# Tuning a helical minibinder against a bacterial thioredoxin domain

The starting design is a 76-residue minibinder with three helices. It lays its middle helix across the target, a bacterial thioredoxin domain-containing protein.

Target sequence: MAGRWAWTVAAALAFAVATPAQAAKEPVIDAPAPPFELTLIDGSKVSLADLKGQVVVLNFWATWCVPCRKELPTLDAYYAAQQKHGLKIFAITTEDSVPIGRLKKLFAVMKMPSARRIKGAYGPLTGVPTNFVIDRAGVLRYAKSGAFDLDALNALLVPLLREKAPE

Starting binder: MIDEKIEDIIFKILKKEFKEFKKKFGFIIDDEDELKKTFKNYIFIKLVLSLLENYPDSIIEKYQKRVKKILKKLFA

The two are predicted to dock like this:
Amino acid sequence: MAGRWAWTVAAALAFAVATPAQAAKEPVIDAPAPPFELTLIDGSKVSLADLKGQVVVLNFWATWCVPCRKELPTLDAYYAAQQKHGLKIFAITTEDSVPIGRLKKLFAVMKMPSARRIKGAYGPLTGVPTNFVIDRAGVLRYAKSGAFDLDALNALLVPLLREKAPE
Amino acid sequence: MIDEKIEDIIFKILKKEFKEFKKKFGFIIDDEDELKKTFKNYIFIKLVLSLLENYPDSIIEKYQKRVKKILKKLFA
Repeated sequence: MAGRWAWTVAAALAFAVATPAQAAKEPVIDAPAPPFELTLIDGSKVSLADLKGQVVVLNFWATWCVPCRKELPTLDAYYAAQQKHGLKIFAITTEDSVPIGRLKKLFAVMKMPSARRIKGAYGPLTGVPTNFVIDRAGVLRYAKSGAFDLDALNALLVPLLREKAPE
Repeated sequence: MIDEKIEDIIFKILKKEFKEFKKKFGFIIDDEDELKKTFKNYIFIKLVLSLLENYPDSIIEKYQKRVKKILKKLFA
């Protein structure tokens, strides 16, 4: 109990009191997104470079997180509708969730891919859910904690999906 | 029968849920079969997430099978 509160507060303070060195390690809105490598549940690897031309959502969530559980079905439905138009969503389970083996039924029903690990400058998180959105040119457009509802997804993603992929 | 009453309650809930889902997602999913498939997955994700903390996979699977049958009736 105390550890979760302490981590949330510490992460929030770190974002509020960014130094030049900490700012260099944090994602910057409207700048090139930091490179990353995801390790998917099946062990395969996906990098930001592999996703060039796509609109990419990195969703950090935990099984104990009520707002996360409310947004995941909506995110997956959006992915199912828009993947053919270049939307990629990766659901990244935090380590303080239940063990990955307990999530097999969830992974079986979700269309969006799940990752168990990310290498890259996408932490520490202020809380969950946290979403990062990267446009087709690899530019970071959104980096906030808080759940999406459908209206927020439409407002954010529809304009990005309408943009042409860069050459 | 108790199972039939519970299934009828769930059927009515899913029918209402589908109407709301279609209203919200019909704008970006205009193919009826795609909409139904997406709704099915949407409901299964909600179900699994609601049960996953407290129930083993065997119970989750049992409920998924039950809901799958009810959805089949809903879309028949």

On binder helix 2, I45, V48 and L49 cover a largely hydrophobic target patch that includes P73, L106 and V109. Helix 1 rests against target A77, Y78 and L150, while helix 3 meets target K105. All structures and outcomes here are computed, with each effect judged from a predicted interface and nothing measured in a lab.

## Round 1: E61Y

Q: Binder E61, on helix 3, forms a salt bridge with target K105. What does E61Y do?

A: It scores below the starting design, which remains the current lead. The tyrosine finds no stable partner and the binder sits differently, suggesting that the charge pair helps position it.

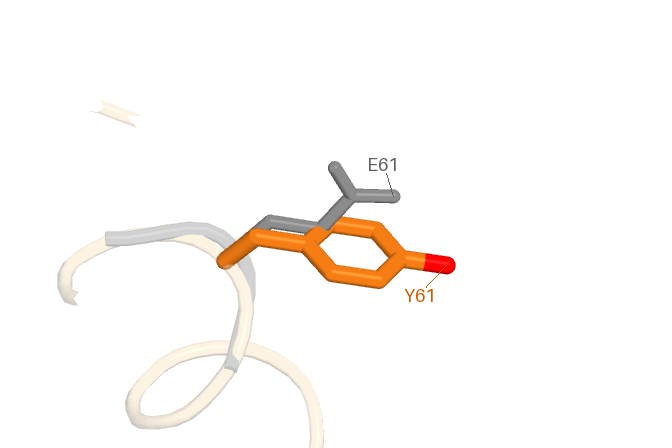
E61Y with the old binder overlaid on the new pose, old side chain gray and new orange; target residues, blue in other close-ups, are too distant to appear. Here and below, any dashes link polar atoms that lie close in one sampled model; the description keeps to bonds found in a majority of the models.

## Round 2: N41Q and E53K

Q: Binder N41, on helix 2, grazes target V109 and K111, while binder loop residue E53 brushes target W64 and R102. How do N41Q and E53K fare together?

A: The modelled interface deteriorates sharply, and both are dropped. The binder cannot be placed reliably, so there are no contacts to interpret. Repulsion between the new lysine and target R102 is possible, but either mutation could be responsible.

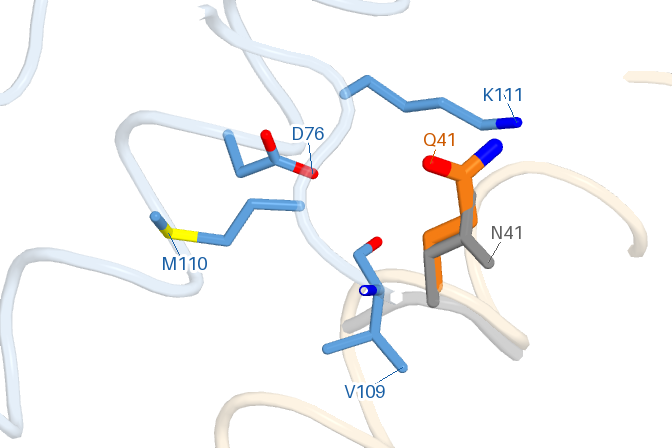
N41Q overlaid on the earlier design's pose, beside target D76, V109, M110 and K111.

## Round 3: E34H

Q: On helix 2, binder E34 makes a salt bridge with target K84. What follows from E34H?

A: The variant scores above the current lead and replaces it. The bridge is gone, and histidine only skims target A80 and A81. These contacts do not explain the gain, but this salt bridge appears dispensable.

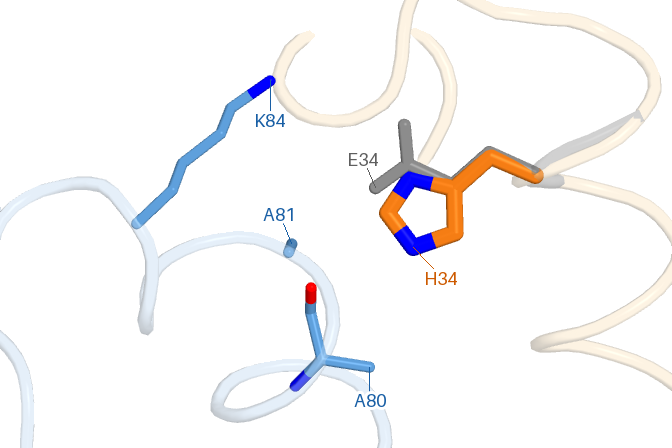
E34H with target A80, A81 and K84.

## Round 4: F44L

Q: Binder F44, on helix 2, leans on target V109. What happens with F44L?

A: The modelled interface improves, and F44L is kept. Leucine retains that contact, binder I45 reaches target L106, and binder D57 shifts its packing from target K105 to R102. The smaller side chain may let the helices settle more snugly.

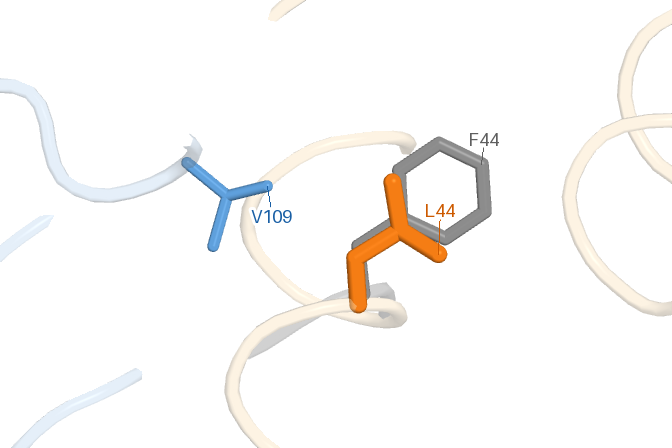
F44L beside target V109.

## Round 5: K46R and E61K

Q: Binder K46, on helix 2, lies against target P73, and binder E61 pairs with target K105. What do K46R and E61K bring?

A: They are predicted to diminish binding greatly, so the current lead stands. Both new side chains touch the same partners, but the salt bridge disappears and binder D57 stops packing against target R102. Placing lysine beside lysine is the likelier cause, though this round cannot separate the mutations.

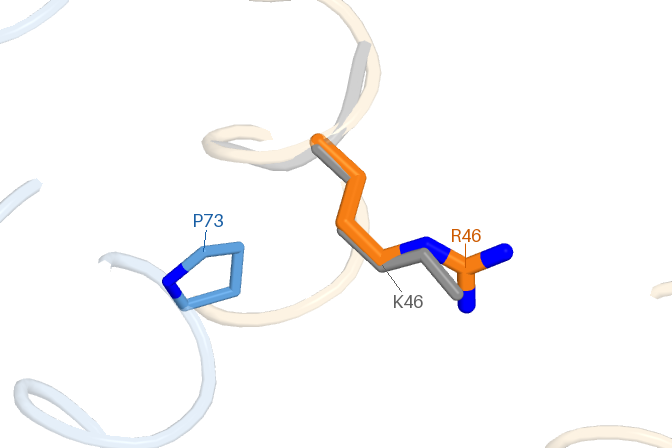
K46R beside target P73.

## Round 6: I28L

Q: Binder I28, on helix 1, touches target Y78 and A81. How does I28L compare?

A: It scores about level with the current lead and is not adopted. Leucine keeps target Y78 but loses A81, so this position seems to tolerate a change in hydrophobic shape.

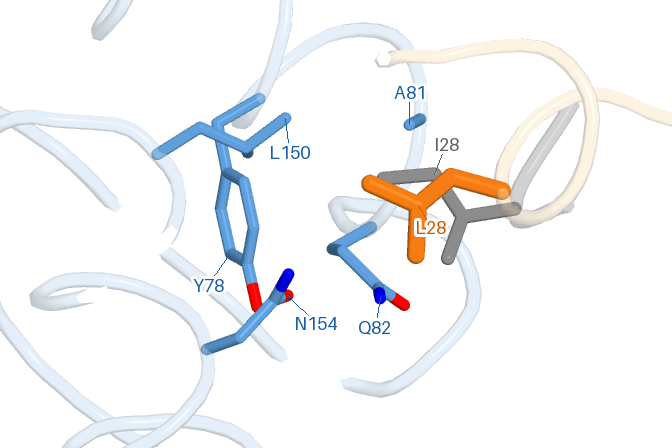
I28L among target Y78, A81, Q82, L150 and N154.

## Round 7: I29F and H34A

Q: Binder loop residue I29 rests on target A81, and in the current lead H34 hydrogen-bonds to the backbone of target A80. What comes of I29F with H34A?

A: The modelled interface deteriorates, and neither is kept. Phenylalanine still meets target A81, but alanine makes no lasting contact. Binder F25 gains packing with target T74, and binder D30 a salt bridge with target K84. Alanine may be too short to reach, although the added bulk at binder position 29 could also matter.

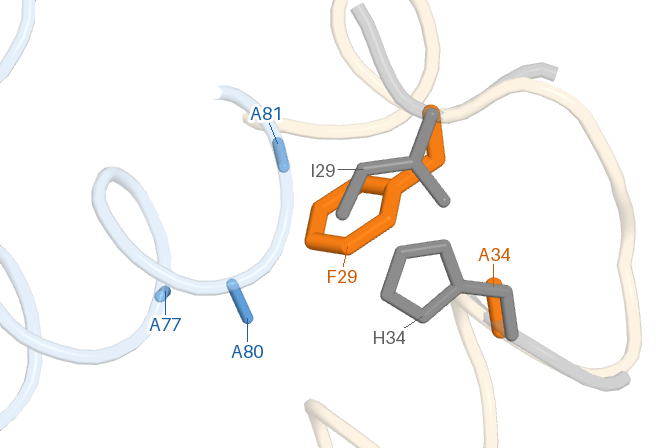
I29F and H34A with target A77, A80 and A81.

## Round 8: K46A and D57R

Q: Binder K46 touches target P73, while binder D57, on helix 3, packs against target R102 and forms a salt bridge with it. What is the effect of K46A with D57R?

A: The pair scores far below the current lead and is discarded. Alanine hardly reaches target P73. Arginine hydrogen-bonds to the backbone of target G101 but sits near positively charged target K104. Trading attraction for repulsion probably hurts, and the lost packing may add to the cost.

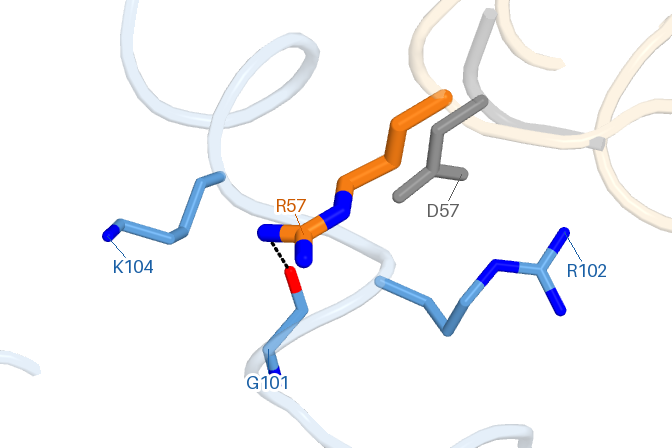
D57R with target G101, R102 and K104.

## Round 9: D57Q

Q: Binder D57 pairs with target R102. What does the single mutation D57Q do?

A: Predicted binding diminishes steeply, so aspartate stays. Glutamine packs against target R102 and hydrogen-bonds to its backbone, and binder E53 gains a hydrogen bond to the backbone of target W64. Neutral bonds apparently cannot replace this salt bridge.

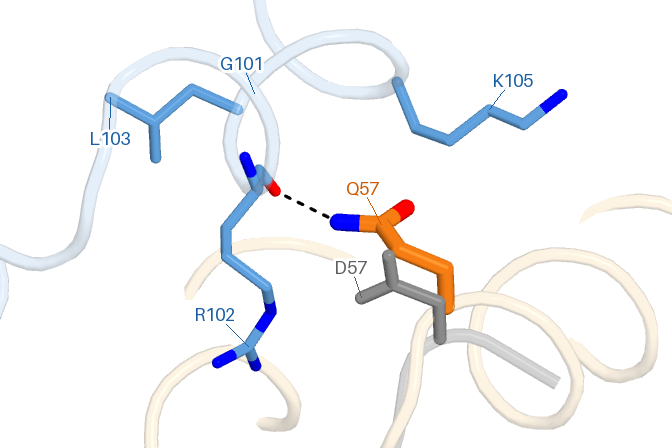
D57Q among target G101, R102, L103 and K105.

## Round 10: L44F and E53R

Q: Binder L44 contacts target V109, and binder E53 lies against target W64. Where do L44F and E53R take the design?

A: It falls far below the current lead, which is retained. The binder adopts another pose, with phenylalanine on target L150 and arginine hydrogen-bonded to target Q82 and H85. Undoing round 4 and reversing a charge near target arginines may both contribute.

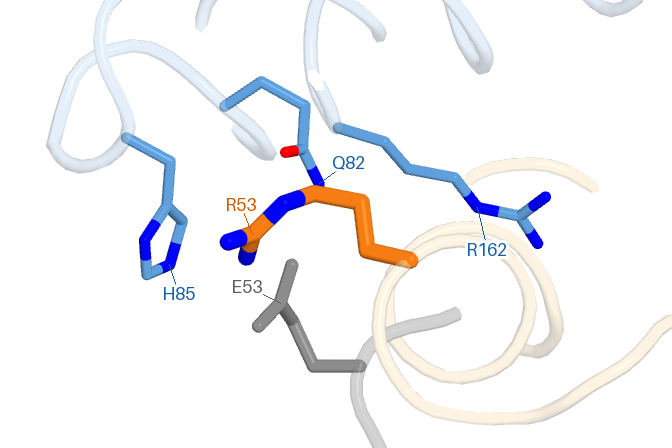
E53R with the old binder overlaid on the new pose, near target Q82, H85 and R162.

## Round 11: F25W and I45Q

Q: Binder F25, on helix 1, touches target A77 and L150. Binder I45, on helix 2, nestles among target P73, D76, L106, V109 and M110. What about F25W with I45Q?

A: Together they are predicted to boost binding, and both join the current lead. Tryptophan extends its contacts to target T74 and Y78. Glutamine preserves isoleucine's contacts and adds hydrogen bonds to target D76 and the backbone of target V109. Binder I28 trades target A81 for L150, and binder F21 leaves target A77. Broader coverage and satisfied polar groups are both plausible reasons, so neither mutation can be credited alone.

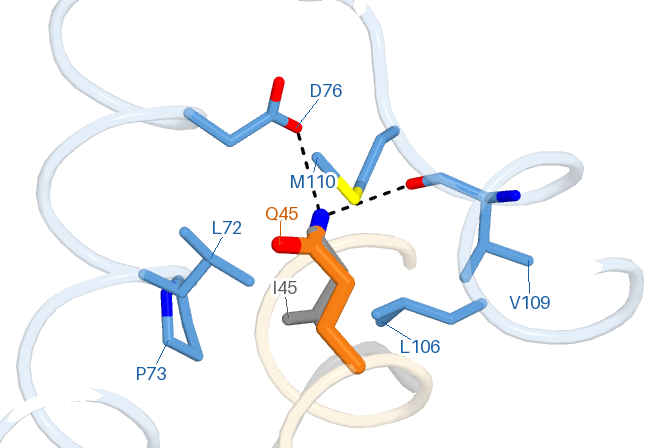
I45Q among target L72, P73, D76, L106, V109 and M110.

## Round 12: Y42I

Q: Binder Y42, on helix 2, sits against target P73. How does Y42I fare?

A: It scores below the current lead and is set aside. Isoleucine touches target P73 and A77, but binder H34 loses its hydrogen bond to target A80, and binder N41 its contact with target V109. A flat aromatic ring may suit the proline better and keep the helix aligned.

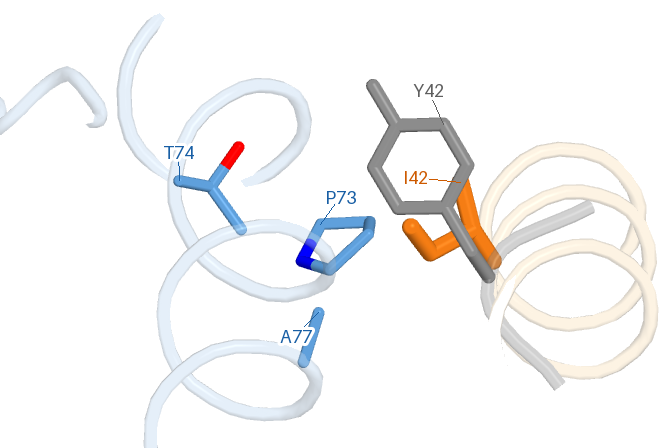
Y42I beside target P73, T74 and A77.

## Round 13: H34F

Q: Binder H34 hydrogen-bonds to the backbone of target A80. What results from H34F?

A: The modelled interface holds roughly steady, and histidine stays. Phenylalanine packs against target A80 instead, suggesting that a ring reaching this spot serves about as well with or without the hydrogen bond.

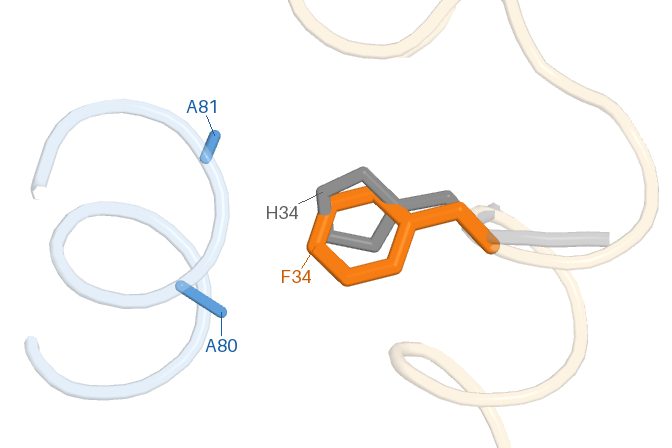
H34F beside target A80 and A81.

## Round 14: E53D

Q: Binder E53 rests on target W64 and hydrogen-bonds to its backbone. What does E53D do?

A: Predicted binding is essentially unchanged, and glutamate remains. Aspartate forms a salt bridge with target R69 instead, while binder D57 loses its packing on target R102. Either acid seems able to find a partner here.

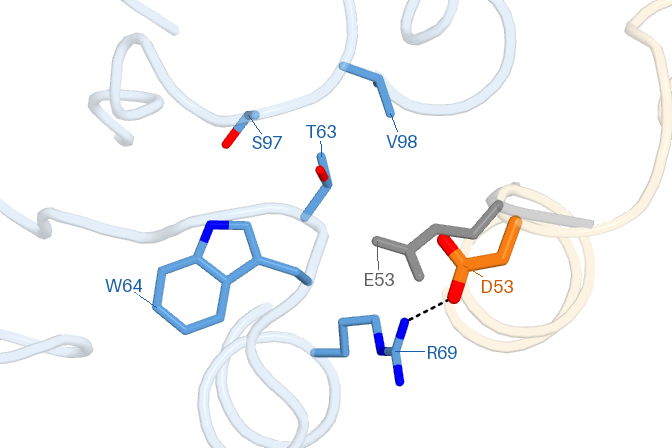
E53D among target T63, W64, R69, S97 and V98.

## Round 15: W25L

Q: Binder W25 spans target T74, A77, Y78 and L150. How does W25L compare?

A: The modelled interface deteriorates, so tryptophan is kept. Leucine reaches only target L150. Nearby contacts rearrange, including a new salt bridge from binder K24 to target D151, but apparently cannot make up for the broad ring. This favors tryptophan over leucine without showing whether it beats the original phenylalanine.

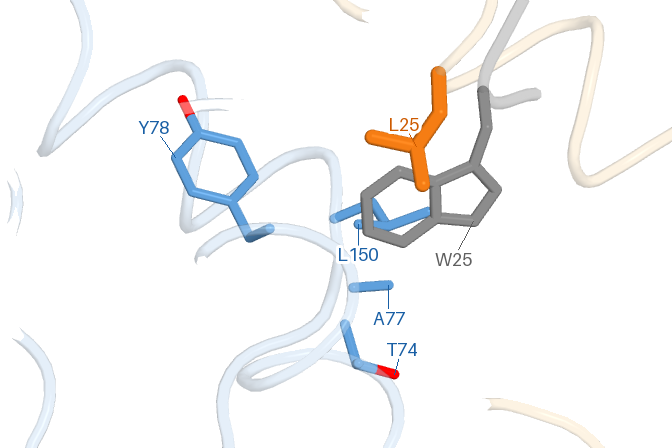
W25L with target T74, A77, Y78 and L150.

## What this target wants

The best design is the one from round 11. It carries F25W, E34H, F44L and I45Q, scores far above the start, and has a confidently predicted interface.

Final binder: MIDEKIEDIIFKILKKEFKEFKKKWGFIIDDEDHLKKTFKNYILQKLVLSLLENYPDSIIEKYQKRVKKILKKLFA

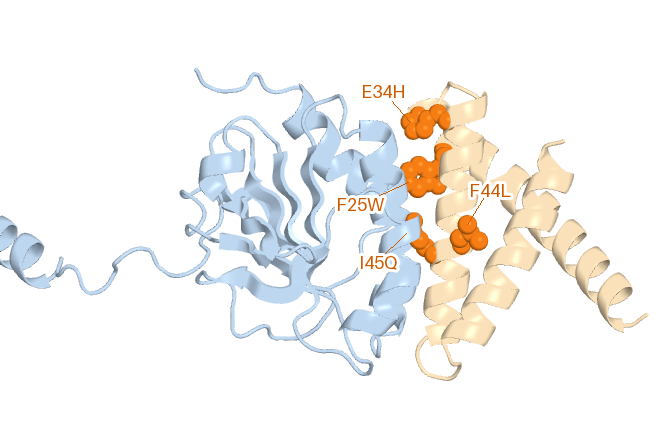
The final complex, with the target pale blue, the binder pale orange and side chains that differ from the start as orange spheres.

The predictions favor a largely hydrophobic centre on binder helix 2. Binder V48, L49 and L52, never varied here, cover the target surface around W61, L72, L103 and L106. Beside them, the binder does better with tyrosine than isoleucine at 42, and with leucine than phenylalanine at 44. Its Q45, which both packs and hydrogen-bonds, is favored in combination with the broad ring of its W25. Binder position 28 accepts isoleucine or leucine, and 34 accepts histidine or phenylalanine.

Along the target's positively charged flank, formed by R69, R102 and K105, the predictions favor acids at binder positions 53, 57 and 61. The cleanest evidence is at 57 and 61, where single mutations that remove the charge diminish predicted binding. The predictions argue against glutamate at binder position 34, against shrinking 25 to leucine, and against making any of those three acids positive: every such variant scores far lower, although each also carries a second mutation.